How does a small helical protein hold on to a surface where greasy side chains lie right beside charged ones? It has to cover the aromatic and aliphatic groups while leaving the charges either water or a partner. That was the problem posed by our target, the type I restriction enzyme HindI endonuclease subunit-like C-terminal domain-containing protein.

The target sequence was: MLGQKSAIRPGSIFNRQGGSLFNQRQHNIDFDKLREEFKQTTYKNIEIADLRGFLERKVAQMLAANKTRSDFAQRLREIIDRYNSGGSATEDYHEELMLYLEALSSEAERHTQEGLSEDELELFDLLKKENMTIEENQKVKLAAKSLLIRLLEGQPKVLVQDWFKDGQSKRVVRTTVEQVLHSNLPDSYDRVTFKEKCDNVFELIVGYASEGRKWAA

The starting design, a 70-residue minibinder with three helices, was: MTFEELEKIYDALLEDFEEFVKEHPSEESKKFLILMRYAKEAFEETDSDDLAKFALIYSFNRFEELLEAQ

The two are predicted to dock like this:
Amino acid sequence: MLGQKSAIRPGSIFNRQGGSLFNQRQHNIDFDKLREEFKQTTYKNIEIADLRGFLERKVAQMLAANKTRSDFAQRLREIIDRYNSGGSATEDYHEELMLYLEALSSEAERHTQEGLSEDELELFDLLKKENMTIEENQKVKLAAKSLLIRLLEGQPKVLVQDWFKDGQSKRVVRTTVEQVLHSNLPDSYDRVTFKEKCDNVFELIVGYASEGRKWAA
Amino acid sequence: MTFEELEKIYDALLEDFEEFVKEHPSEESKKFLILMRYAKEAFEETDSDDLAKFALIYSFNRFEELLEAQ
């Protein structure tokens, strides 16, 4: 068996030492015994209300930091509602929560993976379209960065005090958004898509500023 | 098992999986590593024996599956 088609698991971690799943010297834990204990169905009865509560808090924090994450809050609500209505078994519910945790954790890391700050990522998410090439993706990232810089550090100053309360000041911000996006978005953005992106960005910025949060000045 | 014992076992499993990801990097293994770290944050914030036990069982089973796929 061993010589040709052995299922000997490789690696130092789980079954490095000829049948043992674990290097006992390093961890002093008998995982084979632990696994047999876990094969019983007792974990099926484990109450994981704490996981739900943690996820609800985390998604609320992440949505407060980036309004484009509303789908995450909706997805969690759907998982919980399905379970509460009897539409999923407890084991399926636990699996759905763990998959949701994976998705949420990946989203928390995404700005680092994309090389963007959280604020830049939020703008990028509004600006991107479906089926972008690698080159288009980079241009849209640069557009998000350019927009952030122009709005926060541009000369003359764009985000003047209480700009969202004054029609002329609002027009200056809107025109600035249009100019930056016109100069930086890929040529593949047609006139309709371009207008939509400008509308979405402007509405986001006005919304935050009116709440006394980001973009207020 | 106590929460402290569960946490110690989970840390050992996490350390071993970190080595697995270094030796066998993949999209799947990297995503699971992130999941394991976030699950640890969850059971630590809640001090929940039940959540720690569930996270340990889930992670142990998943790690075994990934090893067999090698």

Every structure and binding effect here was computed, not measured. A script chose the changes, and each mutant was built on and compared with the best design so far, which we will call the template.

## Mutant 1: p.Phe54His

Compared with the template, p.Phe54His in the binder produced far looser predicted binding. On helix 3, the phenylalanine had nestled among target Tyr43, Ile46, Ile48, His94 and Met98. With histidine, the complex could not be placed reliably. A smaller, more polar ring probably suited this largely greasy pocket poorly.

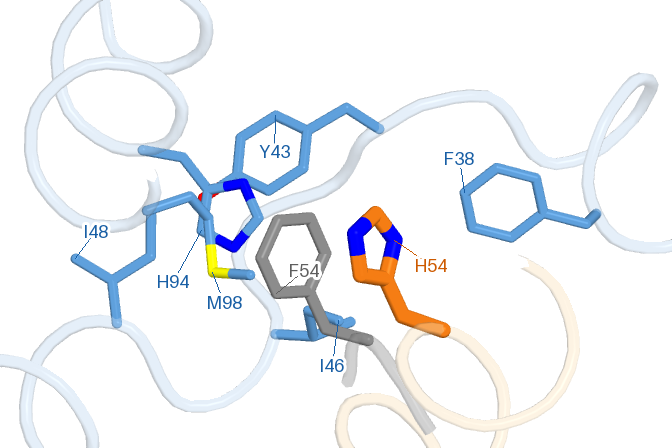
The p.Phe54His change, with the old side chain gray, the new one orange, and target residues including Tyr43, Ile46 and Met98 blue. Only one of the repeated predictions is pictured each time, with dashes for its possible hydrogen bonds; the text counts only contacts that most of the models share.

## Mutant 2: p.Tyr58Met

The predicted affinity of p.Tyr58Met came out behind the template's. Both side chains on helix 3 touched target Met98, although the binder shifted. Perhaps a flat, rigid ring made a better resting surface for that methionine than another flexible chain did.

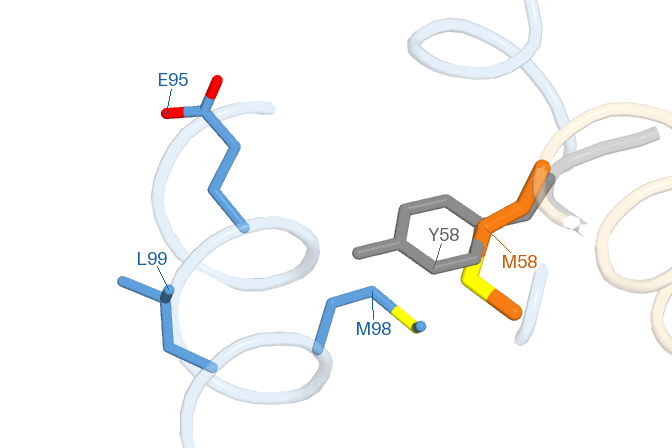
The p.Tyr58Met change beside target Glu95, Met98 and Leu99.

## Mutant 3: p.Glu41Trp

With p.Glu41Trp, modelled engagement of the target persisted essentially unchanged, so the template stayed. The helix 2 glutamate had leaned on target Phe54 and formed a salt bridge with target Lys58. Tryptophan touched both without the charge pairing, while in the shifted complex binder Tyr38 gained a hydrogen bond to target Glu109. These effects may have cancelled.

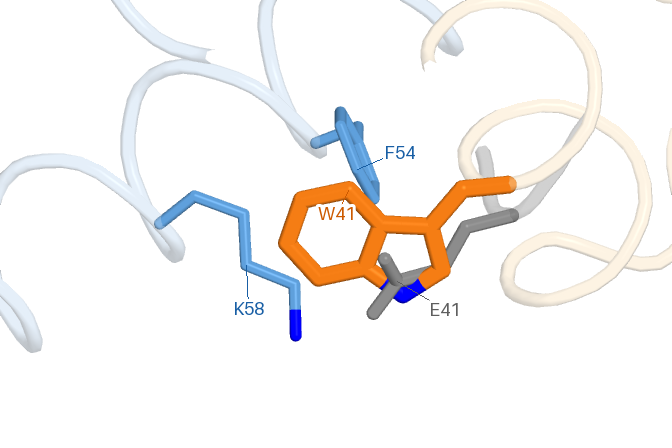
The p.Glu41Trp change with target Phe54 and Lys58.

## Mutant 4: p.Ala42Arg

The outcome of p.Ala42Arg was a large loss of predicted binding. The small helix 2 alanine had sat against target Phe54, and arginine left no dependable arrangement to inspect. A long, positive side chain was plausibly hard to accommodate by that ring, with target Arg57 nearby.

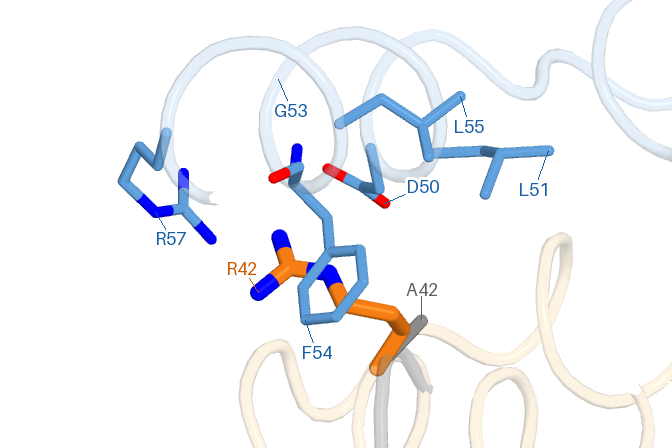
The p.Ala42Arg mutant laid onto the template's pose, near target Asp50, Phe54 and Arg57.

## Mutant 5: p.Ala55Leu

Next came p.Ala55Leu, and the computed verdict was a gain. Alanine on helix 3 had made no lasting contact, whereas leucine reached target Met98, probably burying more nonpolar surface. The binder also resettled: its Glu45 paired with target Lys58, and its Phe54 exchanged target Ile48 for Phe38, among other adjustments. This mutant became the template.

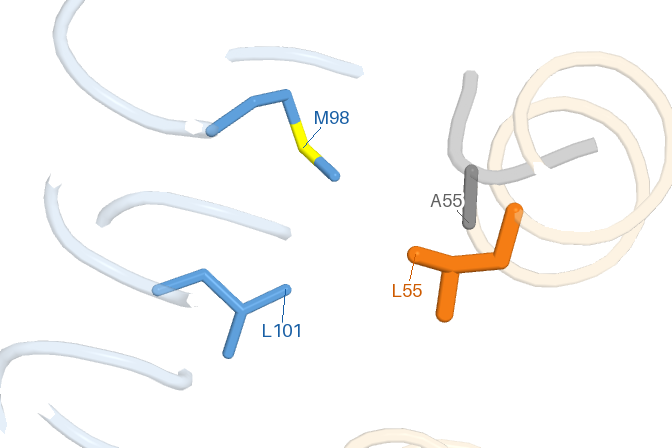
The p.Ala55Leu change with target Met98 and Leu101.

## Mutant 6: p.Lys31Leu

The binder with p.Lys31Leu was predicted to underperform the template by a wide margin. The helix 2 lysine had rested against target Glu102, and with leucine no convincing complex emerged. Although there had been no salt bridge, a positive charge likely suited that acidic neighbor better than plain hydrocarbon.

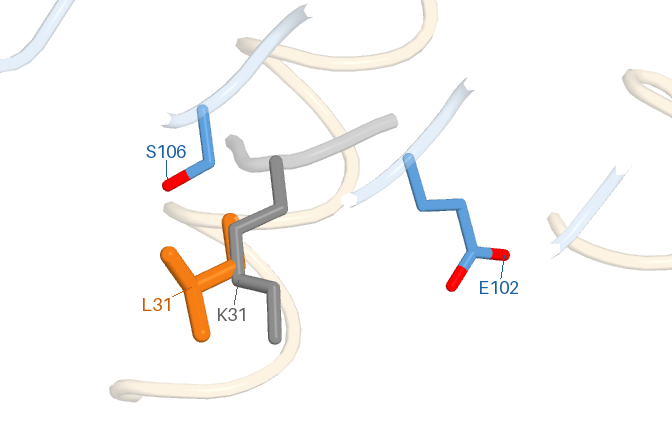
The p.Lys31Leu change near target Glu102 and Ser106.

## Mutant 7: p.Leu51Met

Relative to the template, p.Leu51Met produced looser modelled binding. Methionine on helix 3 kept leucine's contacts with target Asp50 and Leu51 and added target Phe54. However, the binder moved, and its Phe54, Leu56 and Ile57 let go of target Phe38, Phe31 and Leu34, respectively. The longer reach may have cost packing farther along the helix.

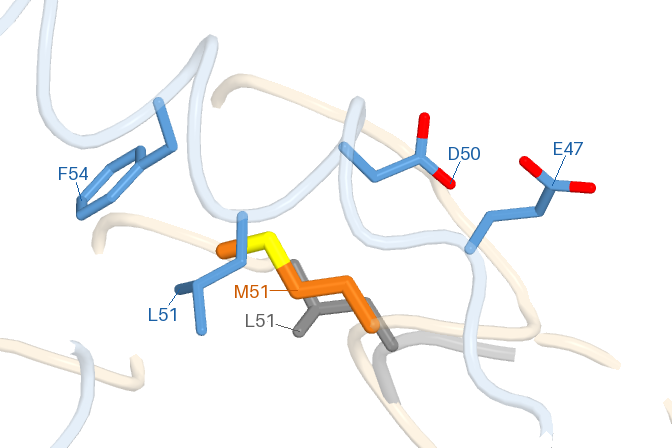
The p.Leu51Met change among target Glu47, Asp50, Leu51 and Phe54.

## Mutant 8: p.Leu35Phe and p.Phe54Tyr

With p.Leu35Phe and p.Phe54Tyr together, predicted affinity came out ahead, and both were carried forward. On helix 2, Phe35 lay against target Leu101 and Glu102, as leucine had. Binder Phe54 had been touching target Phe38 and Met98; in the shifted complex, tyrosine met target Tyr43, Lys44, Ile46, Ile48, His94 and Met98. A ring with a polar tip may have suited that pocket, but neither change could be credited separately.

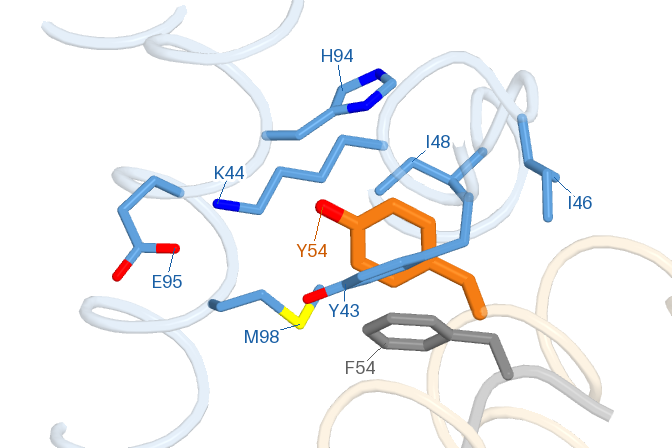
The p.Phe54Tyr change among target Tyr43, Lys44, Ile46, Ile48, His94 and Met98.

## Mutant 9: p.Leu13Arg

Modelled engagement by the p.Leu13Arg mutant waned sharply. The helix 1 leucine had only grazed target Phe31, while arginine lay against it. The closer contact brought a charge to a hydrophobic ring near target Arg35, which may explain the penalty.

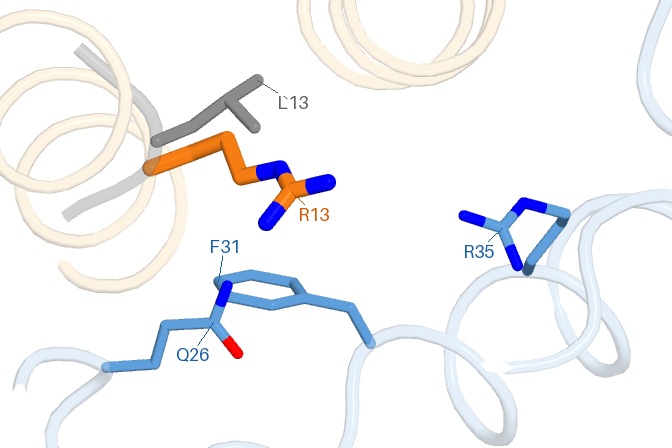
The p.Leu13Arg change near target Gln26, Phe31 and Arg35.

## Mutant 10: p.Leu13Phe

The result of p.Leu13Phe was a large loss of computed binding. Leucine's faint touch on target Phe31 gave way to faint touches on target Phe14 and Phe22. The binder shifted, gaining salt bridges to target Arg25, but its Tyr54 lost target Ile48 and its Leu56 lost target Phe38. Since both arginine and phenylalanine fared badly, size or shape probably mattered beyond charge.

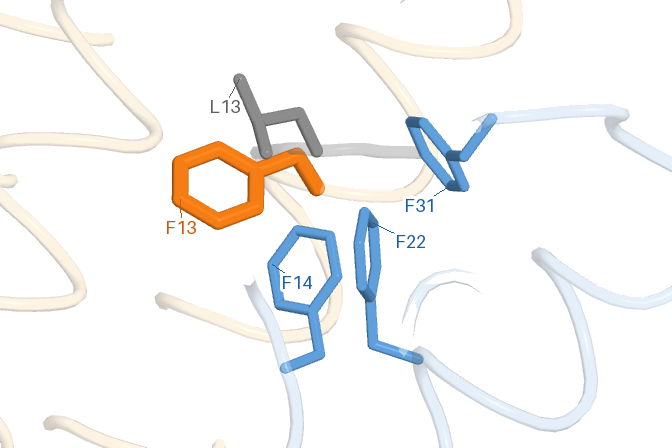
The p.Leu13Phe change with target Phe14, Phe22 and Phe31.

## Mutant 11: p.Glu41Tyr

For p.Glu41Tyr, the computed verdict was neutral, and the template stood. Glutamate now only brushed target Phe54 and Lys58, and tyrosine settled against that phenylalanine. As with tryptophan, an aromatic ring appeared to be tolerated here without adding anything.

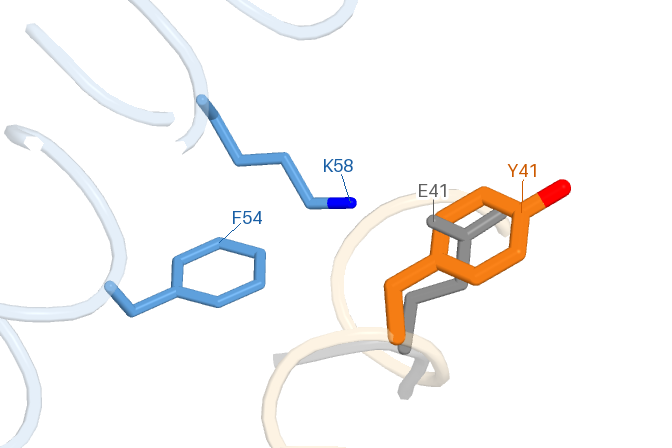
The p.Glu41Tyr change beside target Phe54 and Lys58.

## Mutant 12: p.Phe32Asn and p.Tyr54Phe

The binder with p.Phe32Asn and p.Tyr54Phe fell far short of the template in predicted binding. Asparagine on helix 2 gave up a marginal contact with target Glu102. At binder position 54, phenylalanine kept target Ile46 and Met98 and gained Phe38, but lost Tyr43, Lys44, Ile48 and His94 as the binder moved. That fitted a role for the hydroxyl, although removing binder Phe32 might also have unsettled the fold.

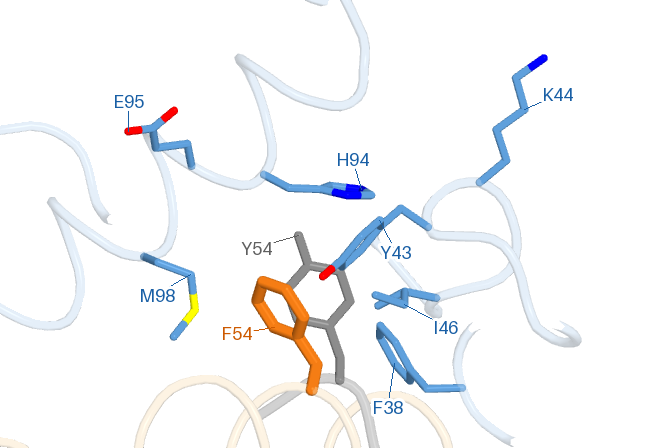
The p.Tyr54Phe change among target Phe38, Tyr43, Ile46, His94 and Met98.

## Mutant 13: p.Ala42Leu

The p.Ala42Leu change produced roughly equivalent predicted binding and was not kept. Leucine retained alanine's contact with target Phe54 and added target Leu51. The binder shifted, its hydrogen bond to target Asp50 passed from Ser48 to Thr46, and its Glu45 lost the salt bridge to target Lys58. Some bulk therefore seemed acceptable, suggesting that arginine's trouble had been charge or length.

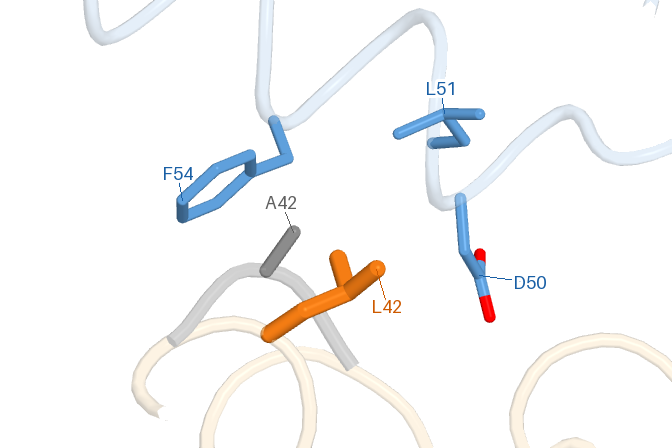
The p.Ala42Leu change with target Asp50, Leu51 and Phe54.

## Mutant 14: p.Ile34Asn

Set against the template, the modelled affinity of p.Ile34Asn came out behind. The helix 2 isoleucine had covered target Ser105 and Glu109. Asparagine still touched the glutamate and hydrogen-bonded to the serine's backbone. An amide must shed water to make such a bond, so it probably failed to repay the lost packing.

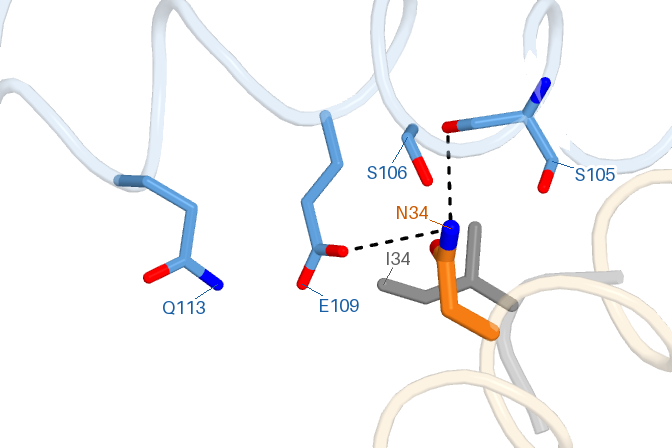
The p.Ile34Asn change near target Ser105, Ser106, Glu109 and Gln113.

## Mutant 15: p.Glu64Phe

With p.Glu64Phe, predicted engagement held about steady, leaving the template in place. The helix 3 glutamate's salt bridge with target Arg35 was replaced by a ring lying against that arginine. This packing, or a new salt bridge between binder Asp16 and target Arg25, may have compensated.

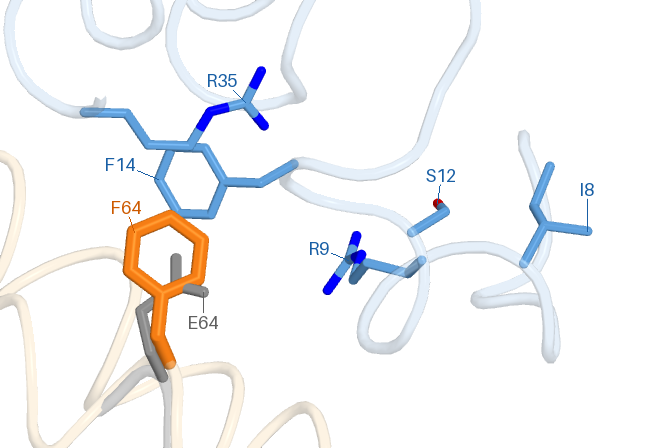
The p.Glu64Phe change near target Ile8, Phe14 and Arg35.

## Mutant 16: p.Asn61Arg

The outcome of p.Asn61Arg was no real difference in computed binding, and it was set aside. Asparagine on helix 3 had skimmed target Tyr43, and arginine made fuller contact. Restraining so flexible a side chain may have offset any benefit.

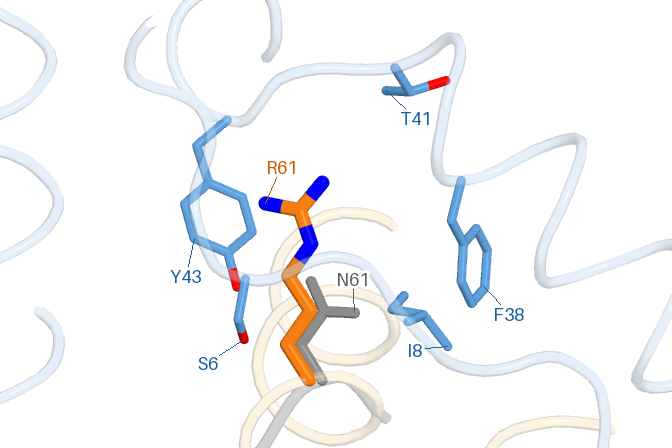
The p.Asn61Arg change near target Phe38, Thr41 and Tyr43.

## Mutant 17: p.Tyr38Met

For p.Tyr38Met, the predicted verdict was a gain, making this the template. Like the helix 2 tyrosine, methionine touched target Phe54, Leu101, Leu104 and Ser105, but it exchanged target Ala108 for Lys58. Binder Glu45 lost its salt bridge to that lysine. The contacts alone did not explain the gain, though a flexible chain may have fitted between the target's helices more comfortably.

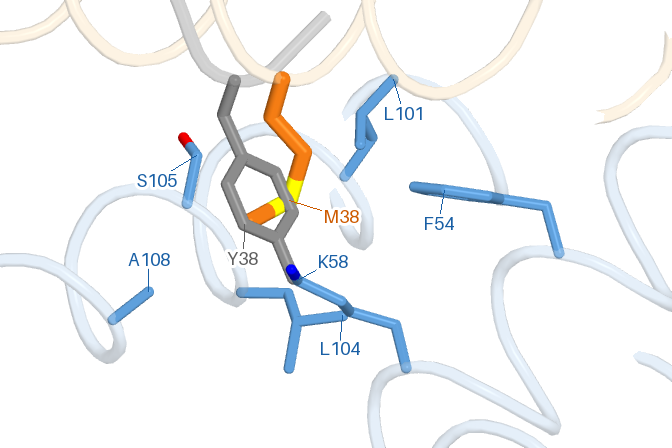
The p.Tyr38Met change among target Phe54, Lys58, Leu101, Leu104, Ser105 and Ala108.

## Mutant 18: p.Glu64Tyr

The binder with p.Glu64Tyr roughly matched the template in predicted binding and was not adopted. Glutamate had touched target Phe22 and paired with target Arg35; tyrosine lay against target Leu21 and Arg35. Binder Glu68 took over the salt bridge, which may have evened the exchange.

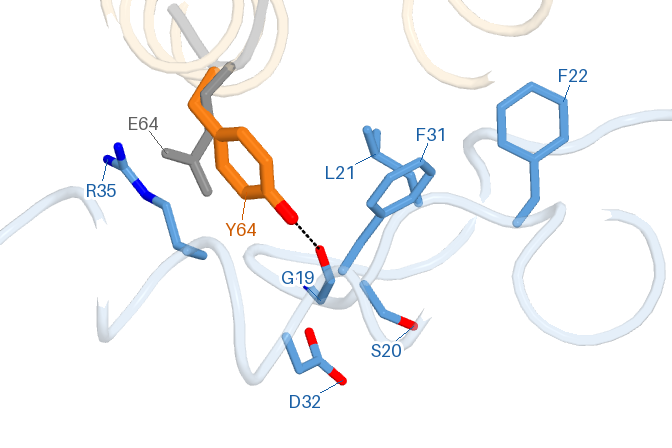
The p.Glu64Tyr change near target Leu21, Phe22 and Arg35.

## What this target wanted

The best design was mutant 17, carrying p.Leu35Phe, p.Tyr38Met, p.Phe54Tyr and p.Ala55Leu. Its predicted binding was far better than the starting design's, and its interface was modelled with confidence.

Its sequence was: MTFEELEKIYDALLEDFEEFVKEHPSEESKKFLIFMRMAKEAFEETDSDDLAKYLLIYSFNRFEELLEAQ

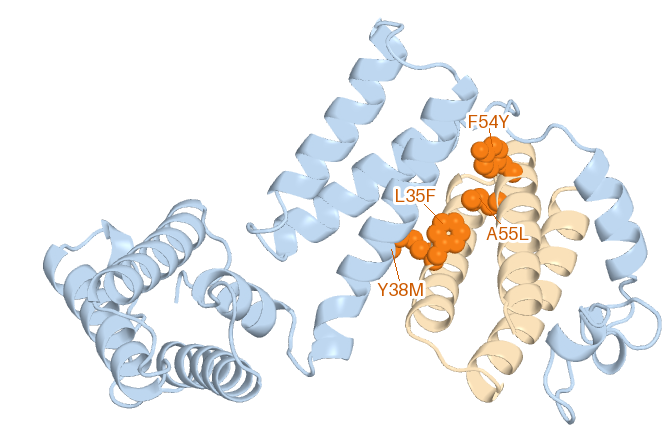
The whole final complex, with the target pale blue, the binder pale orange, and side chains that differ from the start as orange spheres.

The predictions favored a hydrophobic face built mainly from binder helices 2 and 3. On helix 3, that meant a large aromatic at 54 for the pocket around target Tyr43, Ile46 and His94, with leucine at 55 and tyrosine at 58 against target Met98. Tyrosine looked preferable at 54, although it was only compared with phenylalanine alongside other changes. On helix 2, they favored methionine at 38, isoleucine at 34, a large nonpolar residue at 35, alanine or leucine at 42, and lysine at 31. Helix 1 did best with leucine at 13.

Binder positions 41, 61 and 64 accepted the replacements tried without a predicted gain. The predictions disfavored histidine at 54, arginine at 42, arginine or phenylalanine at 13, leucine at 31, asparagine at 34, and methionine at 51 or 58. Overall, they rewarded well-fitted nonpolar side chains, and an extra contact or hydrogen bond was no guarantee of improvement.